Computed effects of substitutions in a three-helix minibinder against a putative phage transcriptional regulator

The target is a putative transcriptional regulator from an unclassified member of the Caudoviricetes, the tailed bacteriophages; the sequence used may be only one domain of it. The starting design is a 75-residue minibinder that meets the target through its first and third helices. The structures are models, and every statement about binding comes from a computed judgment of the modelled interface, not from an experiment.

Target sequence: MKKMQRGERAEMLIDGAIRVIAKNGWDNLTRELVATECGVATGTVSFAFGTMEKLRDALITHAIERHTESDTMLHIIGKGLASGNEIARNAPADVKQAALNQLM

Starting design: MSLAEKREKLKEETNKWIEKVMKADSEEEKERIRSEGEKYIAELLEKLFGKPGLSDAKKKEIKKVIAVVVADLIQ

This is the structural model for those sequences.
């Protein structure tokens, strides 16, 4: 297995987490599902992000940046808003409105 | 009314309310519209989706996000 640079691994794990969310929904996201999706050990996910809260923050940040790319991005933002996540709350108003419409 | 039609009605009424808040000329008017609309949308959610329909968890989720979005429009 080739070693990745730190940022490349985090990005690969984020991409895998998004696939997990697209298949299973935000509420079913776990380190184990992400690890299985990415073909890595669960500890690799923990090392990259620390806590599930930090993984969720990274996912929400990613989704805001890419909110026009898919309904999955809007789904992630909407779930962040519903949970009171500060990153989601501070997203641009139009992004939050789009996420609300996806959620309804 | 089908589930899809109920969801569209909710979206339509919510977006109308958001537009009214955005168009209001004063903070007092924005707060009046926010308060009245929040009550109306909560009642609409129960009327359209009380039984059978969206879960209580999903209804709470929608109400929470609506409140967050509208709060930004006032500030």
């Amino acid at each position: 297995m080739k070693k990745m640079q730190r940022g490349e691994r985090a990005e690969m794990l984020i991409d895998g987490a998004i696939r997990v969310i697209a298949k299973n929904g935000w509420d079913n996201l776990t380190r184990e599902l992400v690890a299985t999706e990415c073909g890595v050990a669960t500890g690799t996910v923990s090392f990259a992000f620390g806590t599930m809260e930090k993984l969720r923050d990274a996912l929400i940040t990613h989704a805001i940046e890419r909110h026009t790319e898919s309904d999955t991005m809007l789904h992630i933002i909407g779930k962040g808003l519903a949970s009171g996540n500060e990153i989601a709350r501070n997203a641009p108003a139009d992004v939050k409105q789009a996420a609300l419409n996806q959620l309804m | 009314m089908s589930l899809a039609e109920k969801r569209e009605k909710l979206k339509e009424e919510t977006n109308k309310w958001i537009e009214k808040v955005m168009k209001a000329d004063s903070e007092e008017e924005k707060e009046r519209i926010r308060s009245e609309g929040e009550k109306y949308i909560a009642e609409l959610l129960e009327k359209l989706f009380g039984k059978p329909g969206l879960s209580d968890a999903k209804k709470k989720e929608i109400k929470k996000v609506i409140a967050v979005v509208v709060a930004d429009l006032i500030q």

In the starting model, helix 1 of the binder places Leu10, Lys11 and Thr14 against the target's Met104, the last residue of the target chain. Helix 3 covers more ground. Its Val65 rests in a nonpolar patch made by the target's Leu81, Ala82, Leu100 and Leu103, with Ile62 against Leu103 and Met104 and Ile66 against Leu100. Polar contacts surround this patch. The side chain of Lys58 hydrogen-bonds to the backbone of the target's Leu103, Glu61 forms a salt bridge with Lys79, and Asp72 forms one with Lys96. Glu61 also lies near the target's Asp27, a like charge. Each mutant below is compared with the parent, meaning the best design so far, and replaces it only if predicted binding is stronger.

The first mutant carries four substitutions: leucine 10 to tyrosine, lysine 64 to histidine, valine 68 to methionine and valine 69 to serine. It is expected to reduce affinity greatly, and the starting design remains the parent. In the parent, Leu10 touches Met104, Lys64 lies against Ala82, Val69 lies against Lys96 and Leu100, and Val68 makes only slight contact with Leu81 and Arg89. The mutant has no reliably modelled placement on the target, so its new contacts cannot be read. Serine is smaller and more polar than valine, which may suit Leu100 poorly, but four changes made together cannot be separated.

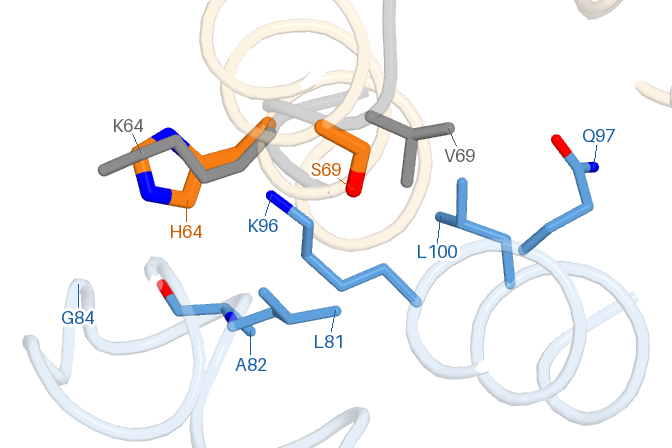
Close-up of valine 69 to serine and lysine 64 to histidine, with the old side chains in gray, the new ones in orange, and the target's Leu81, Ala82, Gly84, Lys96, Gln97 and Leu100 in blue. The close-ups each come from a single predicted structure, whose polar contacts are dashed; the text counts only contacts that most of the models share.

The next mutant combines lysine 20 to glutamate in helix 1 with alanine 57 to lysine in helix 3. Predicted binding is stronger, and this mutant becomes the parent. Position 20 has no steady contact with the target before or after. Ala57 has none either, but Lys57 forms a salt bridge with the target's Asp27, while also lying near the like-charged Lys79. Glu61 gives up its contact with Leu103. The new pairing of opposite charges is a plausible source of the gain, although the substitution at position 20 was not tested apart from it.

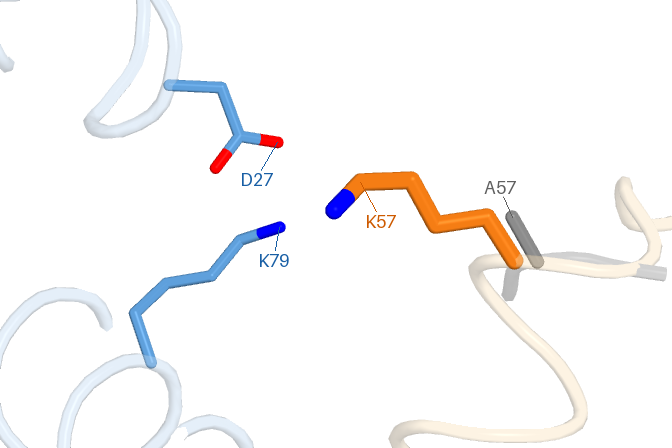
Close-up of alanine 57 to lysine, with the target's Asp27 and Lys79.

Asparagine 15 to histidine and glutamate 61 to glutamine are introduced together in another mutant. The pair is computed to be unfavorable, and the parent stays in place. Residue 15, in helix 1, makes only slight contact with the target's Asn101 in either form. At position 61, in helix 3, glutamine still lies against Lys79 and Ala82, but a hydrogen bond to Lys79 takes the place of the salt bridge. Loss of the negative charge facing a lysine may account for the weaker prediction, though the histidine could also contribute.

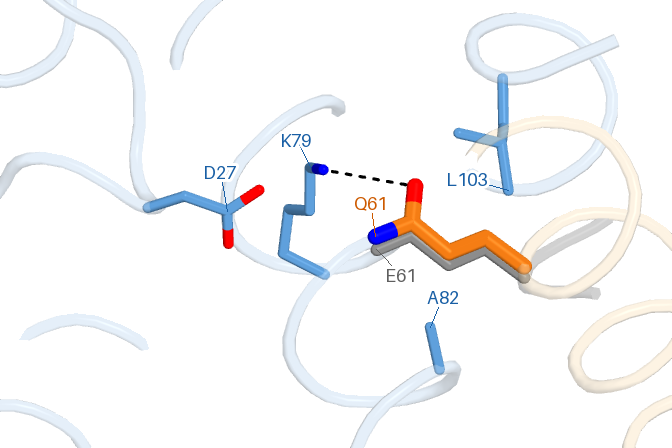
Close-up of glutamate 61 to glutamine, with the target's Asp27, Lys79, Ala82 and Leu103.

Lysine 11 to leucine, in helix 1, is paired with valine 69 to serine, in helix 3. Predicted binding is much weaker, and the parent is kept. Lys11 lies against Met104 in the parent, and Val69 against Lys96 and Leu100. The mutant, again, cannot be placed on the target with any certainty. The polar serine may be a poor partner for Leu100, but this is the second combination to include it, and neither shows its effect alone.

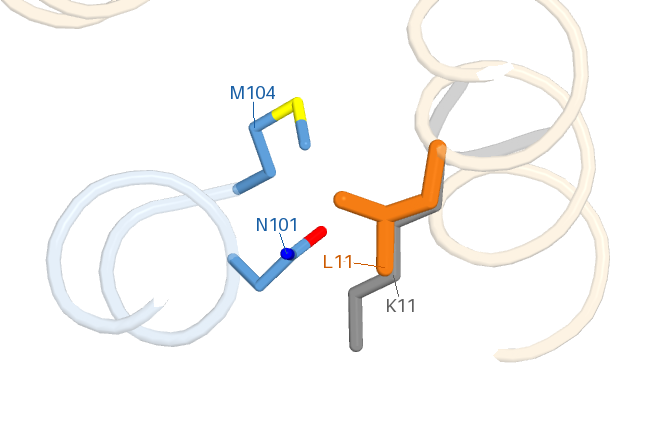
Close-up of lysine 11 to leucine, with the mutant laid onto the pose of the earlier design, and the target's Asn101 and Met104.

A single substitution, lysine 64 to arginine, follows in helix 3. Predicted affinity is essentially unchanged, so the parent is not replaced. Both side chains lie against the target's Ala82, and both are long and positively charged. With the contact and the charge preserved, a neutral result is unsurprising.

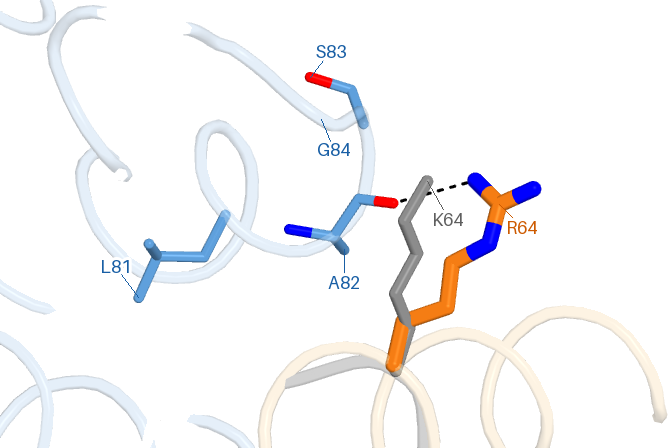
Close-up of lysine 64 to arginine, with the target's Leu81, Ala82, Ser83 and Gly84.

Isoleucine 62 to tyrosine, also in helix 3, is tested alone. This substitution is expected to reduce affinity, and the parent carries on. Ile62 touches Leu103 and Met104; Tyr62 keeps both and adds Leu100. Around it, Arg7, Phe49 and Leu54 of the binder gain contact with Met104, while Lys11 and Thr14 lose theirs. A count of contacts would therefore not foretell the result. The larger, partly polar tyrosine may disturb the fit around Met104, but the contacts do not settle the matter.

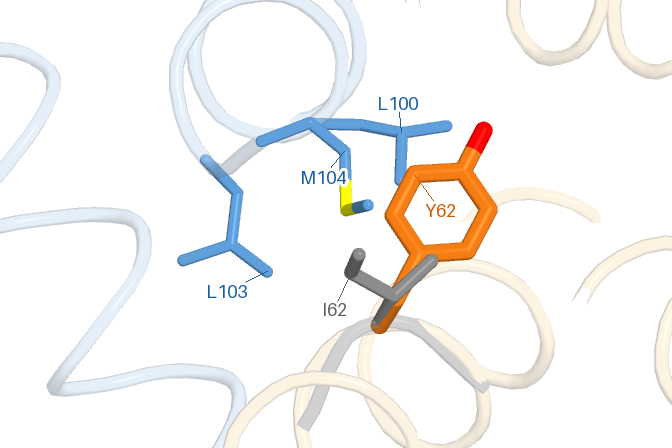
Close-up of isoleucine 62 to tyrosine, with the target's Leu100, Leu103 and Met104.

Four substitutions in helix 3 are then made at once: lysine 58 to methionine, valine 65 to isoleucine, isoleucine 66 to valine and valine 68 to glutamate. The mutant is computed to be strongly unfavorable, leaving the parent as it was. In the parent, Lys58 hydrogen-bonds to the backbone of Leu103, Val65 fills the patch of Leu81, Ala82, Leu100 and Leu103, Ile66 touches Leu100, and Val68 grazes Leu81, Arg89 and Lys96. The mutant's pose is too uncertain to show what replaces these contacts. Methionine cannot supply the charged group of Lys58, which may matter, but the share of each substitution is unknown.

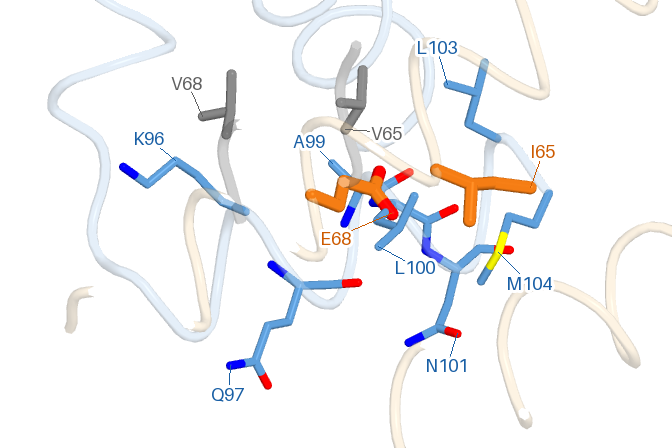
Close-up of valine 65 to isoleucine and valine 68 to glutamate, with the mutant laid onto the pose of the earlier design, and the target's Lys96, Gln97, Ala99, Leu100, Asn101, Leu103 and Met104.

Two substitutions in helix 1 come next, glutamate 8 to arginine and isoleucine 18 to leucine. Together they are expected to enhance affinity, and the mutant takes over as the parent. Position 8 has no steady contact with the target in either form. Ile18 has none, whereas Leu18 just reaches Leu100. So slight a contact between nonpolar side chains is a thin explanation for the gain, and the two changes are not separated.

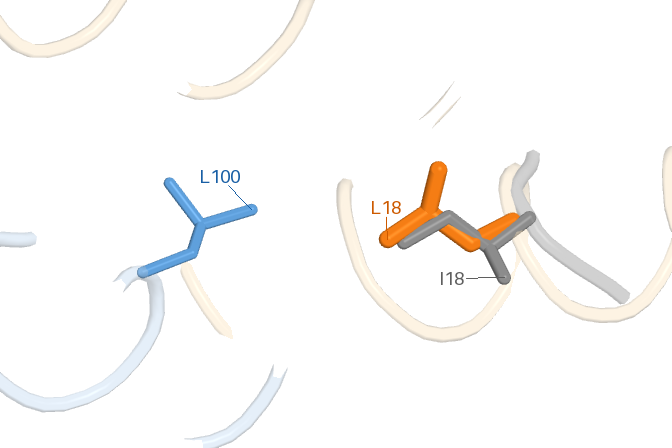
Close-up of isoleucine 18 to leucine, with the target's Leu100.

Threonine 14 to valine, in helix 1, is made alone. Predicted binding is stronger, and the valine is carried forward in a new parent. Residue 14 lies against the target's Met104 both before and after. Valine is close to threonine in size but lacks its hydroxyl group, so the likely benefit is a less polar surface facing a nonpolar methionine.

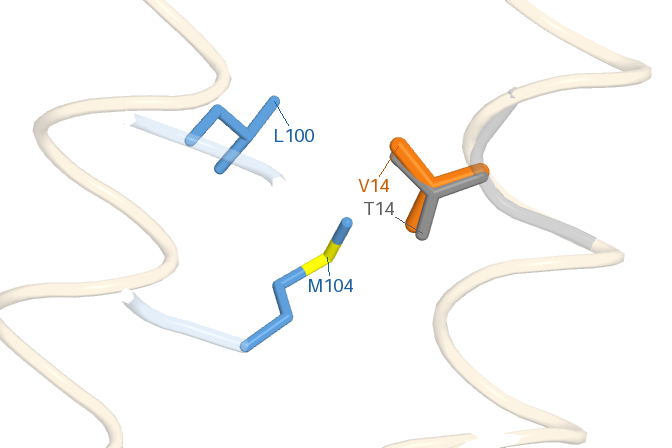
Close-up of threonine 14 to valine, with the target's Leu100 and Met104.

The following mutant has leucine 3 to glutamate in helix 1, glutamate 27 to leucine in helix 2, and valine 68 to isoleucine and leucine 73 to lysine in helix 3. The set is computed to be favorable, and it supplies the next parent. Positions 3 and 27 have no steady contact with the target at any point. Ile68 lies firmly against Leu81, where Val68 only grazed it, and Lys73 gains a hydrogen bond to Gln97. Arg7 exchanges a hydrogen bond to the backbone of Leu103 for contact with Met104. The larger nonpolar side chain at 68 and the polar one at 73 both match their new neighbors, but the gain belongs to the set.

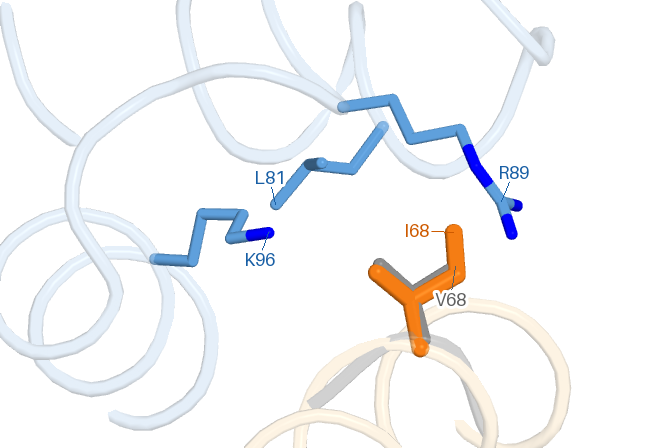
Close-up of valine 68 to isoleucine, with the target's Leu81, Arg89 and Lys96.

Leucine 10 to valine, asparagine 15 to tyrosine, leucine 18 to asparagine and lysine 58 to tryptophan are combined in one mutant. Predicted binding is much weaker, and the parent is retained. In that parent, Leu10 touches Met104, Asn15 hydrogen-bonds to Gln97 and Asn101, Leu18 lies against Gln97, and Lys58 hydrogen-bonds to the backbone of Leu103. No dependable arrangement of the mutant on the target emerges. Tryptophan lacks the charge of Lys58, which may be costly there, yet any of the four could be responsible.

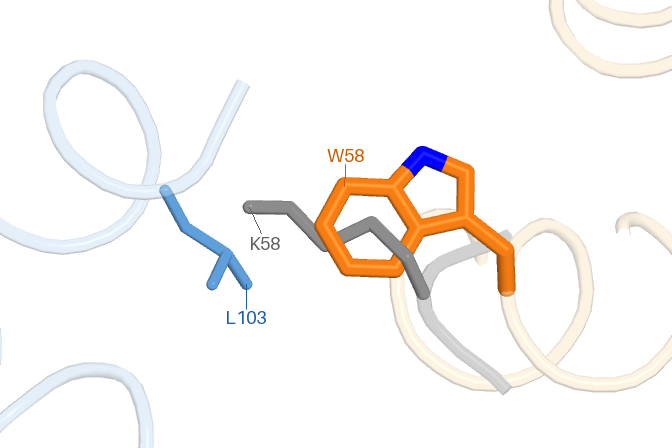
Close-up of lysine 58 to tryptophan, with the mutant laid onto the pose of the earlier design, and the target's Leu103.

Another fourfold mutant has leucine 18 to valine, lysine 57 to phenylalanine, valine 69 to leucine and lysine 73 to tyrosine. It is expected to reduce affinity greatly, and the parent does not change. Here the contacts can be read. Phe57 loses the salt bridge with Asp27 and merely grazes Asp27 and Lys79. Tyr73 loses the hydrogen bond to Gln97, Val18 hardly reaches Gln97, and Asn15 no longer hydrogen-bonds to Asn101. Leu69 keeps the contacts of Val69 with Lys96, Gln97 and Leu100. New contacts with Arg89, from Ile68 and Asp72, do not offset the change. The loss of charge at position 57 is a reasonable suspect, but not an isolated one.

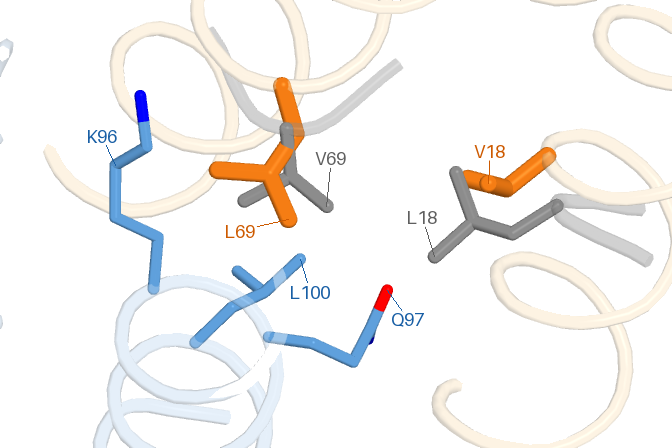
Close-up of valine 69 to leucine and leucine 18 to valine, with the target's Lys96, Gln97 and Leu100.

Lysine 57 to arginine is examined by itself. The prediction barely moves, and the parent is kept. Arginine forms the same salt bridge with Asp27 and has the same like-charged neighbor, Lys79. The shared positive charge probably explains why the two are interchangeable here.

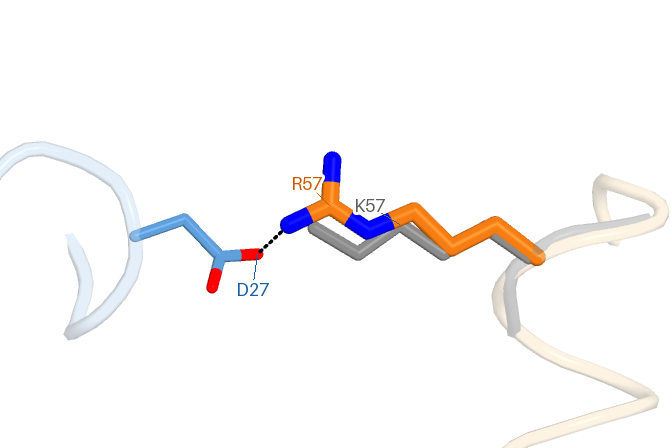
Close-up of lysine 57 to arginine, with the target's Asp27.

At position 18 in helix 1, leucine to glutamate is another single substitution. It is computed to be unfavorable, and the parent remains. Glu18 exchanges the contact of Leu18 with Gln97 for a hydrogen bond to the same residue. Meanwhile Asn15 loses its hydrogen bonds to Gln97 and Asn101, and Asp72 loses contact with Ala93. One polar contact is gained at the cost of others nearby, which may be why the exchange does not pay.

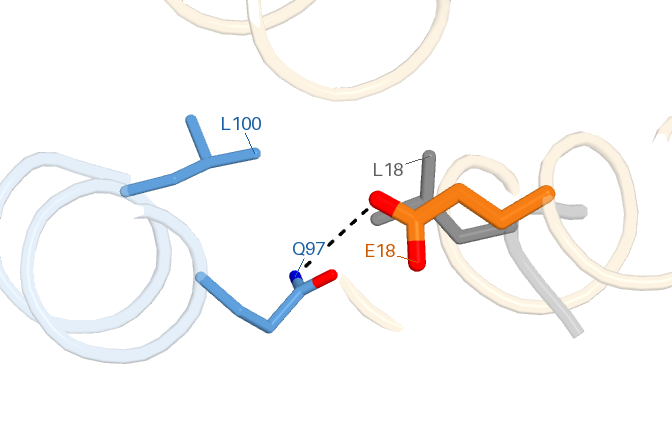
Close-up of leucine 18 to glutamate, with the target's Gln97 and Leu100.

Lysine 64 to leucine returns to a position in helix 3 that has already been varied. Predicted affinity stays about level, and the parent is not replaced. Leu64 only skims Ala82, where Lys64 lies against it. Since neither the weaker contact nor the lost charge alters the prediction, this position seems to carry little of the interface.

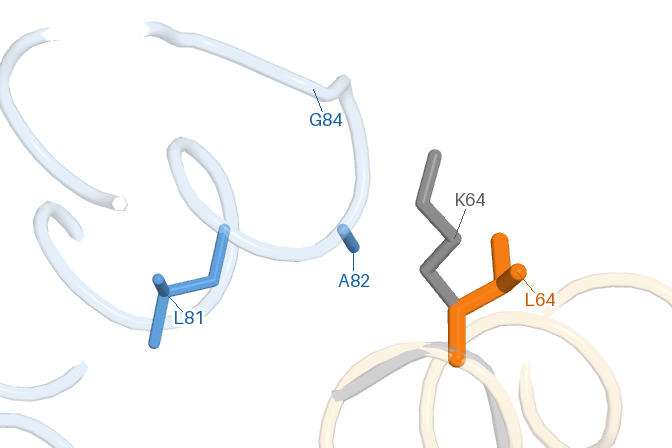
Close-up of lysine 64 to leucine, with the target's Leu81, Ala82 and Gly84.

Lysine 57 to arginine reappears, now joined by glutamate 61 to tryptophan. Predicted binding is far weaker, and the parent stands. Trp61 still lies against Lys79 and Ala82 but cannot form the salt bridge with Lys79, and Arg57 no longer has a steady contact with the target. Further away, Leu18 loses Gln97, Lys58 loses its hydrogen bond to the backbone of Leu103, and Ile62 loses Met104. Because arginine 57 alone is neutral, the loss points to the tryptophan, probably through its missing negative charge and its bulk.

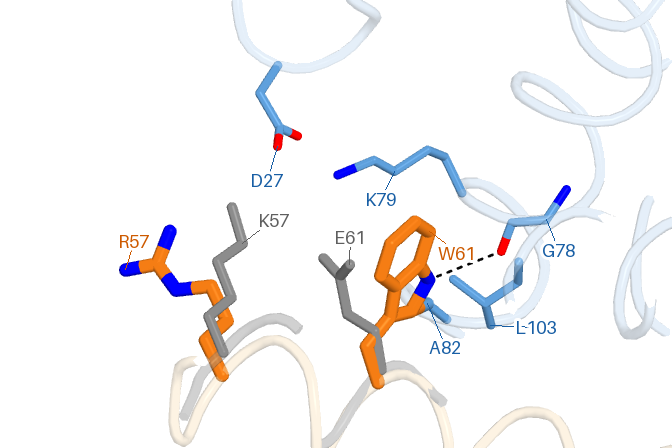
Close-up of glutamate 61 to tryptophan and lysine 57 to arginine, with the target's Asp27, Gly78, Lys79, Ala82 and Leu103.

The best design overall is therefore the parent that gained Glu3, Leu27, Ile68 and Lys73, on top of the earlier Glu20, Lys57, Arg8, Leu18 and Val14. Its predicted binding is far stronger than that of the starting design, and its modelled interface is confident.

Final design: MSEAEKRRKLKEEVNKWLEEVMKADSLEEKERIRSEGEKYIAELLEKLFGKPGLSDKKKKEIKKVIAIVVADKIQ

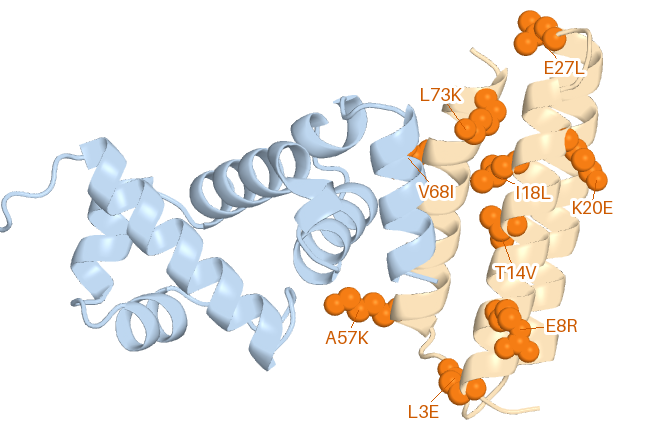
The whole final complex, with the target in pale blue, the binder in pale orange, and the side chains that differ from the starting design as orange spheres.

Taken together, the predictions favor a binder with a nonpolar center and well-placed charges around it. Toward the target's Met104, helix 1 does best with a nonpolar side chain at position 14, where valine improves on threonine in a direct test. Leu10 belongs to the same contact, but its replacements were only tried in combinations. At position 18 leucine is favored over glutamate; valine and asparagine appear only in much weaker combinations. In helix 3, isoleucine is favored over tyrosine at 62. Val65, Ile66 and Val69 line the nonpolar patch around Leu100, and no tested mutant that alters them improves the prediction, though none isolates them. Isoleucine at 68, against Leu81, is part of a favorable set.

Among the charged positions, 57 favors a positive side chain facing Asp27, with lysine and arginine equivalent. Position 61 favors glutamate facing Lys79, since both glutamine and tryptophan occur in weaker mutants. Lys58, which reaches the backbone of Leu103, is best kept, with the caution that its replacements were never tested alone. Lysine at 73, near Gln97, has similar but unseparated support. Position 64 tolerates lysine, arginine or leucine, and so offers room for other design needs. The predictions advise against removing the charges at 57 and 61, placing a large aromatic side chain at 61 or 62, or putting a negative charge at 18. They also show that an added contact is not by itself a gain: tyrosine 62 and glutamate 18 each make a new one, and both are predicted to bind less well.